Designing a minibinder against a FecR domain

An exposed β-strand poses a particular chemical problem. Its backbone offers hydrogen bonds to almost any strand that lines up beside it, so recognition also has to involve the surrounding side chains, here a mixture of greasy, polar and charged groups. The target was a bacterial FecR protein domain-containing protein, and the binder was a miniprotein of 68 residues. All structures and outcomes described here were computed, and none was measured.

Target sequence: MIRGSGEVLVNGKLVSAEQLSSGDSLLVSNASTLSTSSDGSAVFLVGQDAFWLRKNSKVVLNPAIEKNIISGLQLFSGAILSVFAKGNRLLRTPTALIGIKGTGAYLEFD

Starting binder: MKLMKEAKKILNKIAKRLREEAKKRGYKIKQIIIHIDDDGKVYAEFTTDENPEEIFEIYLEILKEENN

Computed backbone of the complex, before any changes:
Amino acid sequence: MIRGSGEVLVNGKLVSAEQLSSGDSLLVSNASTLSTSSDGSAVFLVGQDAFWLRKNSKVVLNPAIEKNIISGLQLFSGAILSVFAKGNRLLRTPTALIGIKGTGAYLEFD
Amino acid sequence: MKLMKEAKKILNKIAKRLREEAKKRGYKIKQIIIHIDDDGKVYAEFTTDENPEEIFEIYLEILKEENN
């Protein structure tokens, strides 16, 4: 499930304005790449984890072995807010590697 | 998403505090990392272009007041 505005790409494919406004029809897999333009933003779910991808952002989700669970993510630019269900996650930026065992994280990289 | 909305409110408080600390020191932020552990404690840090190897950490306990 994904909601948002502006230009949002999932795995290189533009998410239509109808899909962004409805919030129902696009699955975001635990191995997706997402990006947003200067007018883009997205809130999306992977399993029980929730994410807010701000404008001008690019993120790659790293899958766990379990279906619909991520083991972590890599933020290449912009910002992402994550709210995780349970478990440990490994988060990356170009200059940092962070292991977390909490329920949420915000990353920003300029 | 009710939980995401609450997380955004907490983010705004913390990000404002981090940007105030950076401005006080005359730095430009290159990276922000904020995470919330499973007991609700907040850990926040930033790095700068001026000193990219130096990490400025801010420990914030404000989340206990918002659990009610």
């Amino acid at each position: 499930m994904i909601r948002g505005s502006g230009e949002v790409l999932v795995n290189g494919k533009l998410v239509s304005a109808e899909q962004l406004s409805s919030g129902d029809s696009l699955l975001v897999s635990n191995a997706s790449t997402l990006s947003t333009s200067s007018d883009g933003s997205a809130v999306f779910l992977v399993g029980q984890d929730a994410f807010w991808l701000r404008k001008n952002s690019k993120v790659v989700l790293n899958p766990a072995i379990e279906k619909n669970i991520i083991s972590g993510l890599q933020l290449f630019s912009g910002a992402i807010l994550s709210v995780f269900a349970k478990g440990n996650r490994l988060l990356r930026t170009p200059t940092a590697l962070i292991g977390i065992k909490g329920t949420g994280a915000y990353l920003e990289f300029d | 998403m009710k939980l995401m909305k609450e997380a955004k409110k907490i983010l705004n408080k913390i990000a404002k505090r981090l940007r105030e600390e950076a401005k006080k020191r005359g730095y430009k932020i290159k990276q922000i990392i904020i995470h919330i552990d499973d007991d609700g404690k907040v850990y926040a840090e930033f790095t700068t272009d001026e000193n990219p190897e130096e990490i400025f950490e801010i420990y914030l306990e404000i989340l206990k007041e918002e659990n009610n």

In the starting model, the binder's first strand, from K30 to I36, paired with the target's backbone from D110 back to T103. The binder's first helix lay against target W52, L81, V83 and Y106. Each trial mutated the baseline, meaning the best binder so far, and was compared with it.

Trial 1, M1E+A7I+I32N, left predicted affinity about the same and was not kept. The binder's first residue let go of target V43 and L45, while I7 in the helix settled against target V83 and T103. On the strand, N32 kept the backbone hydrogen bond to target E108 but lost the isoleucine's packing against Y106 and E108. Gains and losses may have cancelled.

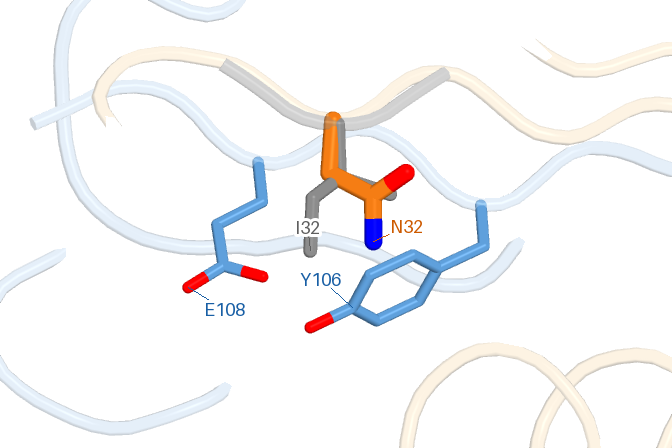
I32N beside target Y106 and E108, with the old side chain gray, the new one orange and target residues blue. In every panel, a dashed line is a polar contact in that particular model; a bond that most other predictions lack is treated as absent in the text.

With K8V+L11A+I34A in trial 2, predicted binding was far weaker, and the binder could not be placed reliably. Previously, binder K8 and L11 had touched target W52, and binder L11 and I34 had touched target Y106. Shortening all three side chains probably stripped too much nonpolar cover from those aromatic rings.

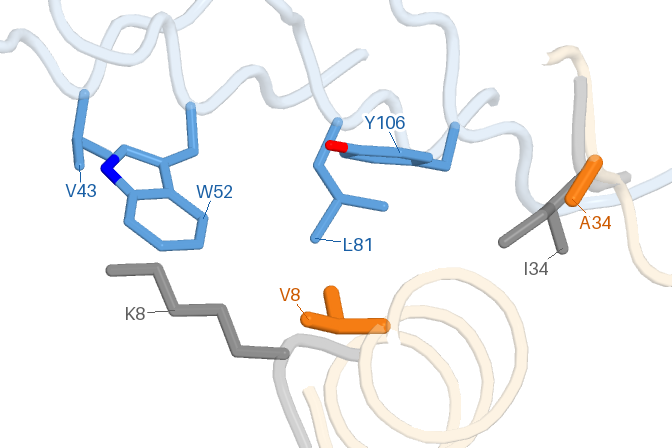
I34A and K8V with target V43, W52, L81 and Y106.

Trial 3 tried K8W+K30Y+D38W, and computed binding held roughly level. Where binder K8 had touched target W52, the tryptophan also reached R54, A79, L81 and Y106. Binder W38, in a loop, leaned on target K101, but binder Y30 lost the lysine's packing and retained only its backbone pairing with target D110. The added aromatic surface brought no net benefit, so the baseline stood.

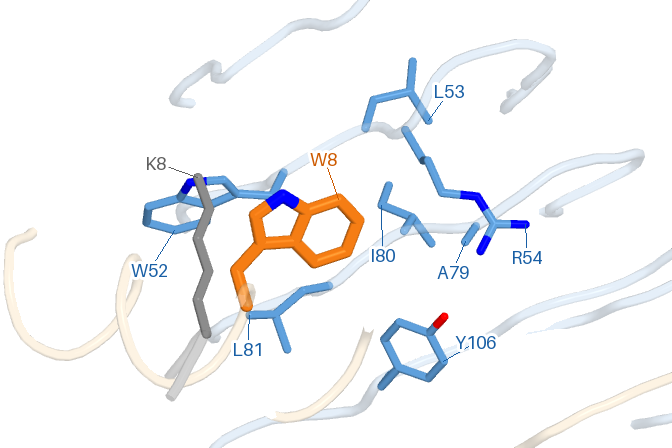
K8W among target W52, R54, A79, L81 and Y106.

In trial 4, L3M+R19I+D37I, predicted affinity fell steeply, leaving no trustworthy pose. Binder L3 had rested on target V83, binder R19 had formed a salt bridge with target E108, and binder D37 had grazed target G102 and T103. Isoleucine cannot replace a salt bridge and may also suit that target loop poorly, but the effects could not be separated.

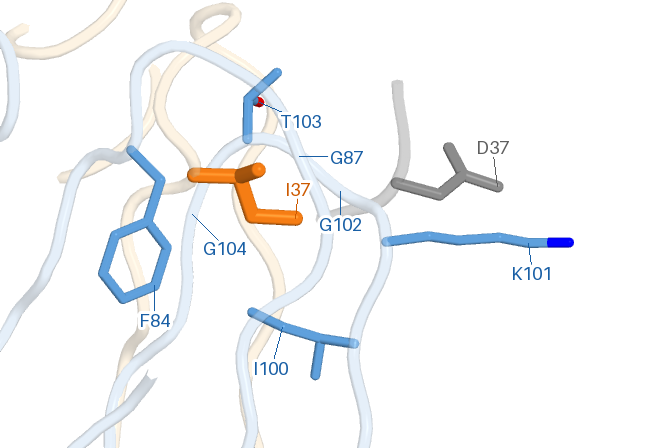
D37I near target K101, G102 and T103, with the variant laid onto the earlier design's pose.

Trial 5 made the single mutation H35W, and predicted binding was stronger. The histidine, on the binder's pairing strand, had lain against target I100 and A105. Tryptophan kept both and extended to I98, so its larger ring probably covered this hydrophobic patch more fully. The helix contacts shifted too, with binder L11 gaining target G104 and A105, and binder A15 gaining target Y106. This design became the baseline.

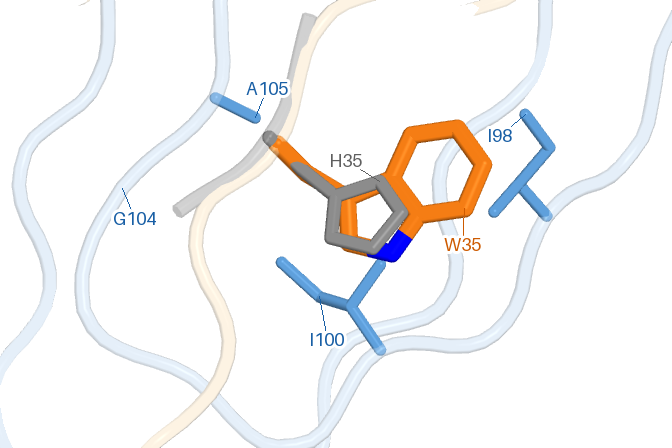
H35W with target I98, I100, G104 and A105.

Computed binding went down in trial 6, with Q31N. The binder's glutamine had hydrogen-bonded to both target T93 and T95. Asparagine carries the same amide on a chain one carbon shorter, and it kept the bond to T93 and the packing against target F109 while losing T95. Reach seemed to matter at this strand position.

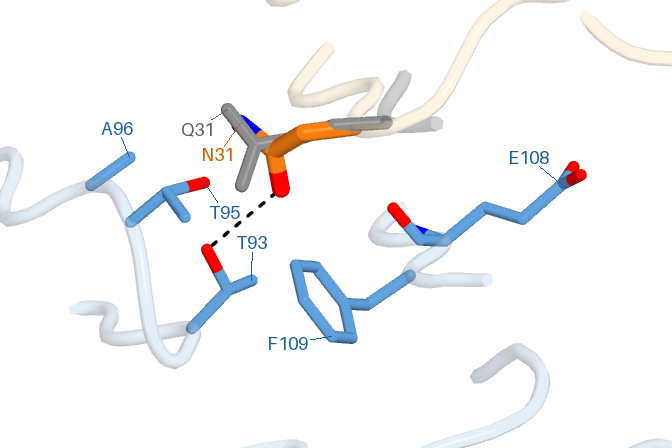
Q31N with target T93, T95 and F109.

Trial 7 combined K30N+I32F+W35D, and predicted affinity fell sharply. No dependable complex emerged. All three positions lay on the pairing strand, where K30 had bonded to target D110 and I32 had touched target Y106 and E108. A likely cost was the replacement of binder W35 with a small, charged aspartate opposite target I98, I100 and A105, though that mutation was not tested alone.

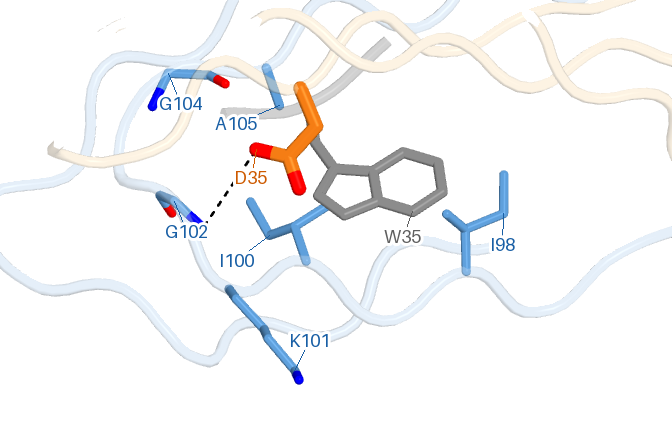
W35D with target I98, I100 and A105.

For A7L+Q31I+E45R, trial 8, predicted binding was weaker. Binder L7 made fuller contact with target V83 than alanine had, while position 45, on the binder's second strand, lost its faint contact with target I98. Binder I31 still lay against target T93 and F109, but its hydrocarbon side chain could not hydrogen-bond to either threonine. As with Q31N, the missing polar contacts offered a plausible explanation.

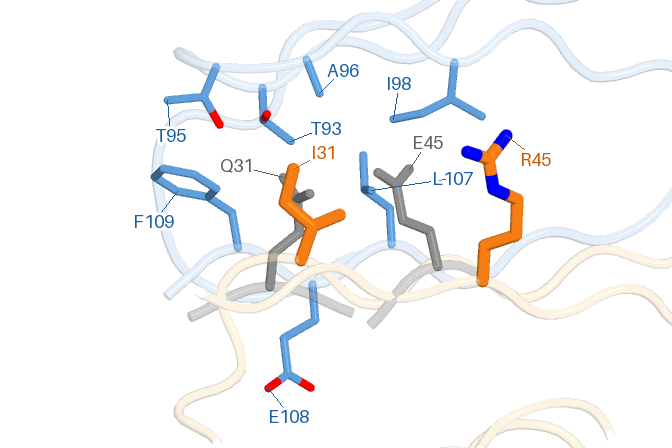
Q31I and E45R with target T93, T95, I98 and F109.

Trial 9 introduced L11H+Q31W+D37S, and computed binding went down a long way, with no reliable structure to inspect. In the baseline, binder L11 had nestled among target L81, G104, A105 and Y106, a setting probably ill suited to polar histidine. Tryptophan also removed the amide that had bridged target T93 and T95, and serine removed a charge near target K101. Any of these could have contributed.

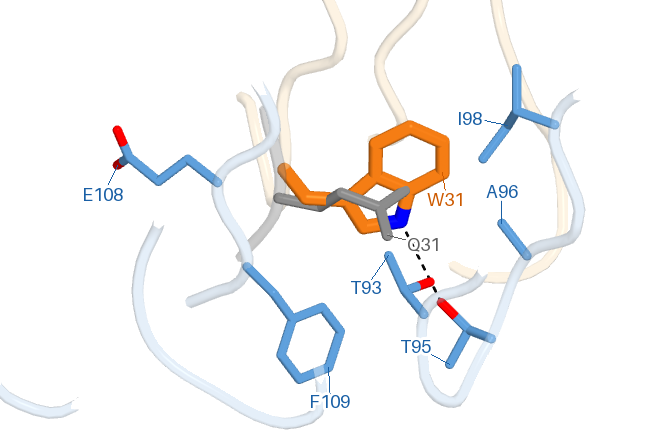
Q31W with target T93, T95 and F109.

Trial 10 was the charge reversal K30E, and predicted affinity fell. The backbone hydrogen bond to target D110 survived, so the contacts did not explain the result. One reasonable inference was repulsion, since a negative side chain now sat near the target's aspartate.

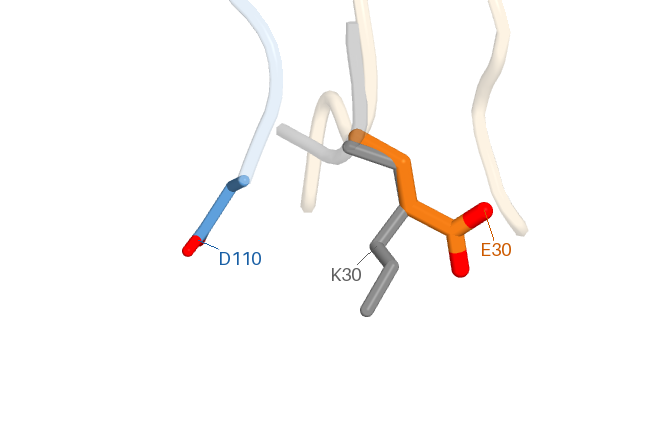
K30E beside target D110.

With A7M+K28I+D37S in trial 11, predicted binding was weaker. Binder M7 reached target L81 and G104, and binder S37 formed a hydrogen bond to the backbone of target K101, where the old residues had made only glancing contacts. However, the salt bridge from binder loop residue K28 to target D110 disappeared. Losing the charge at 28, at 37 or at both may have outweighed the gains.

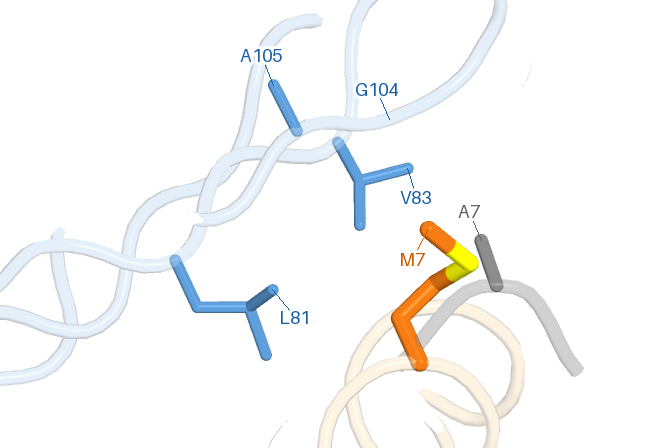
A7M with target L81, V83, G104 and A105.

In trial 12, K28R+D37L+D38N, computed binding went down markedly. Although arginine preserved the positive charge, it did not preserve the salt bridge to target D110. Binder L37 rested against target K101, while binder N38 gave up the aspartate's backbone pairing with K101 for a hydrogen bond to the backbone of target T103. Contacts at both ends of the binder's strand had been disturbed, which might account for the size of the drop.

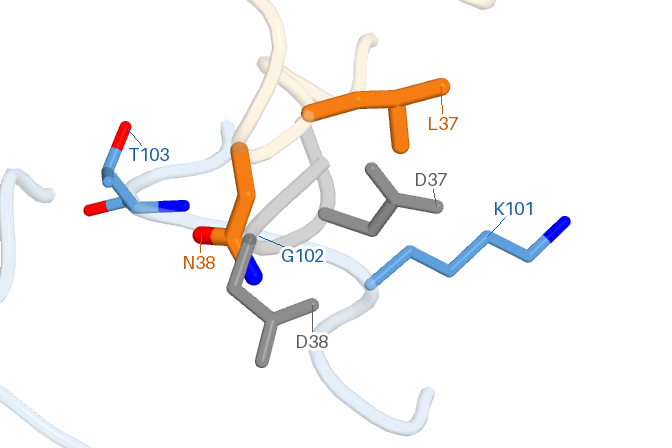
D38N and D37L with target K101, G102 and T103.

Trial 13, W35F+D37E+E45P, made predicted binding much weaker and gave no credible pose. Phenylalanine offered less surface than tryptophan to target I98, I100 and A105, and glutamate lengthened the acidic side chain near target K101. Binder E45 had scarcely touched the target, but proline lacks a backbone NH and could have disrupted the binder's own sheet.

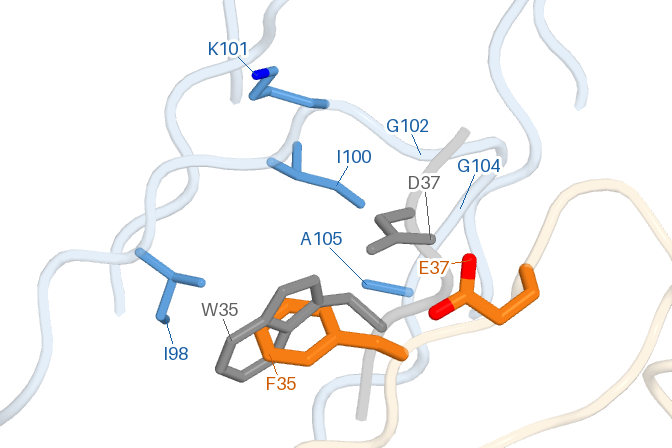
W35F and D37E with target I98, I100, K101 and A105.

Trial 14 brought M4K+A15P+E45R, and predicted affinity rose. In the helix, K4 stayed against target V83 and P15 against target Y106, just as their predecessors had, while binder R45 skimmed target A96, L97 and I98. Binder N12 gained a hydrogen bond to target R54, and binder R19 no longer sat close to that like charge. Proline usually strains a helix, so a useful local adjustment was conceivable, but no single mutation could be credited. All three joined W35 in the baseline.

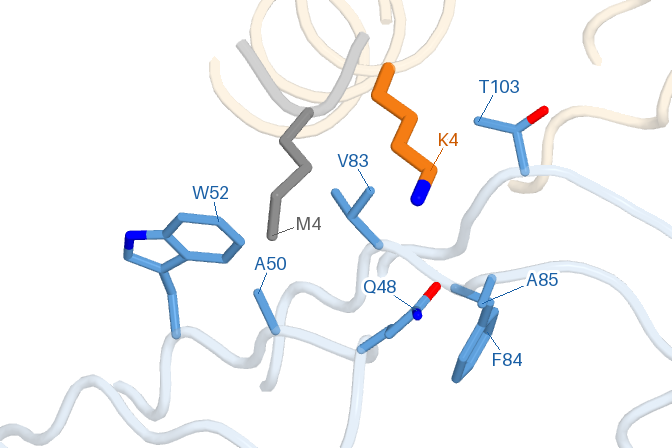
M4K with target Q48, W52 and V83.

After Q31R+D37N+R45I in trial 15, computed binding went down drastically, and the binder's placement became uncertain. Arginine replaced the glutamine that had bonded to target T93 and T95, asparagine neutralized binder position 37, and isoleucine replaced a side chain only lightly touching the target. The result fitted the earlier sensitivity of position 31 without isolating it.

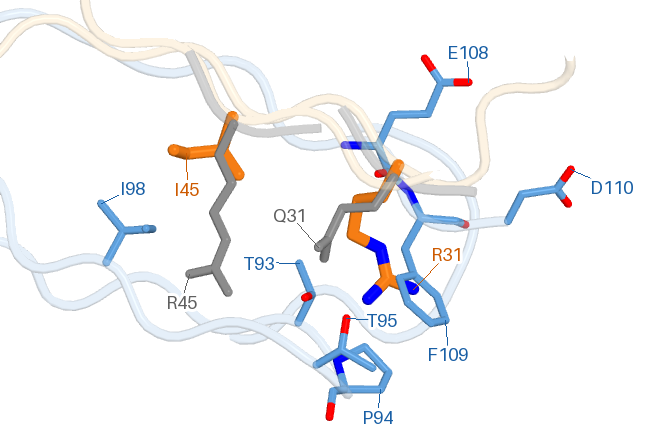
R45I and Q31R near target T93, T95, I98 and F109, with the variant laid onto the earlier design's pose.

Trial 16 tested K8V+I33M+I36T, and predicted binding was weaker. Binder M33 added target A96 and L107 to the isoleucine's contact with I98. Meanwhile, binder V8 lost the lysine's contact with target W52, and binder T36 kept its backbone pairing with target G104 but not with T103. The nearby backbone bond from binder D38 to target K101 also vanished. Extra packing apparently could not make up for these losses.

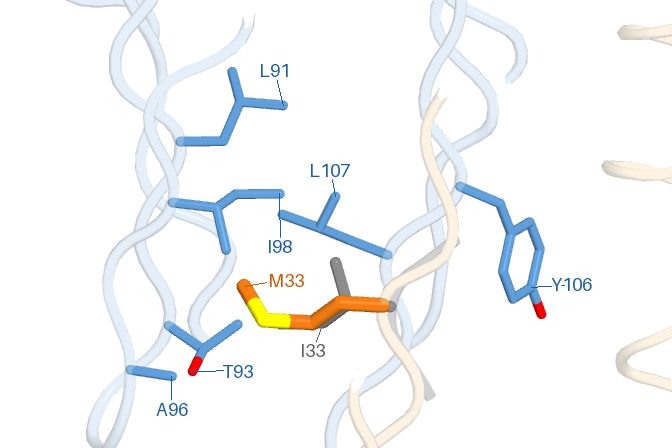
I33M with target A96, I98 and L107.

In trial 17, K2L+L3S+I10L, computed binding went up. Near the binder's N-terminus, a marginal contact with target T103 passed from position 3 to position 2, and position 10 had no lasting target contact before or after. Binder K8 gained target V83, while binder N12 lost target L81. These small shifts did not clearly explain the improvement. The three mutations were kept.

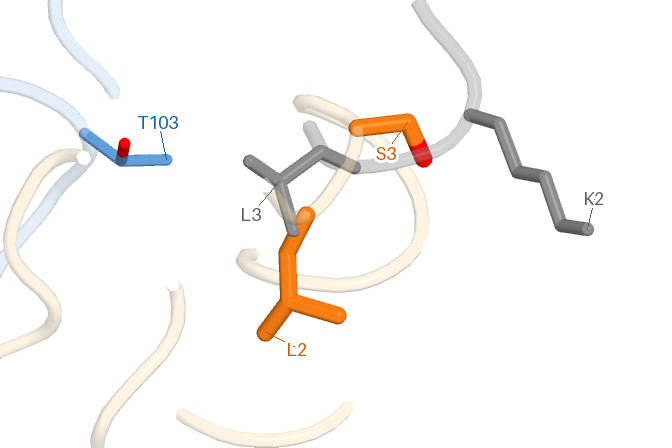
L3S and K2L near target T103.

That design was the best overall. It carried K2L+L3S+M4K+I10L+A15P+H35W+E45R, and its predicted binding was far stronger than that of the start, with a confidently modelled interface.

Final binder: MLSKKEAKKLLNKIPKRLREEAKKRGYKIKQIIIWIDDDGKVYARFTTDENPEEIFEIYLEILKEENN

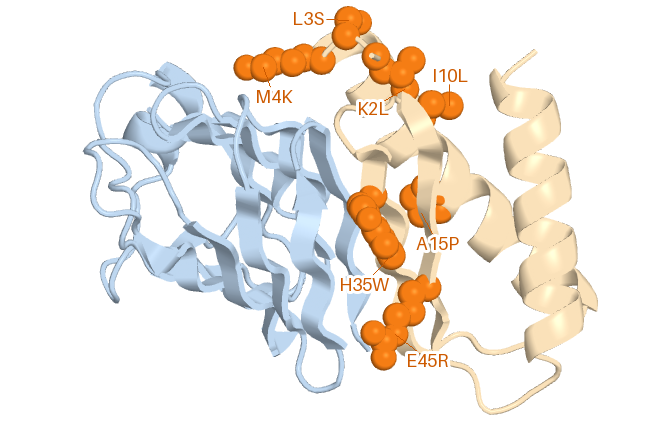
The final complex, with the target pale blue, the binder pale orange and side chains that differ from the start as orange spheres.

What the predictions favored was a binder strand paired with the target's backbone, running from position 30 at target D110 to the loop residue 38 at target K101. Single mutations gave the clearest guidance on its side chains. Tryptophan outperformed histidine at 35, over target I98, I100 and A105. Glutamine outperformed asparagine at 31, where it reached both target T93 and T95. Lysine outperformed glutamate at 30, beside target D110.

The combined mutations supported the rest more tentatively. On the binder's helix, the predictions favored a long side chain at 8 against target W52, leucine at 11 against target L81 and Y106, and arginine at 19 opposite target E108. The best design also retained its own K28, the isoleucines at 32, 33, 34 and 36, and the aspartates at 37 and 38. Every trial that replaced binder D37 lowered predicted affinity, although none changed it alone. The changes to avoid, by these predictions, were an acid at binder position 30 or 35, replacement of Q31, small or polar residues at 11, and extra packing bought at the expense of hydrogen bonds or salt bridges near the ends of the strand.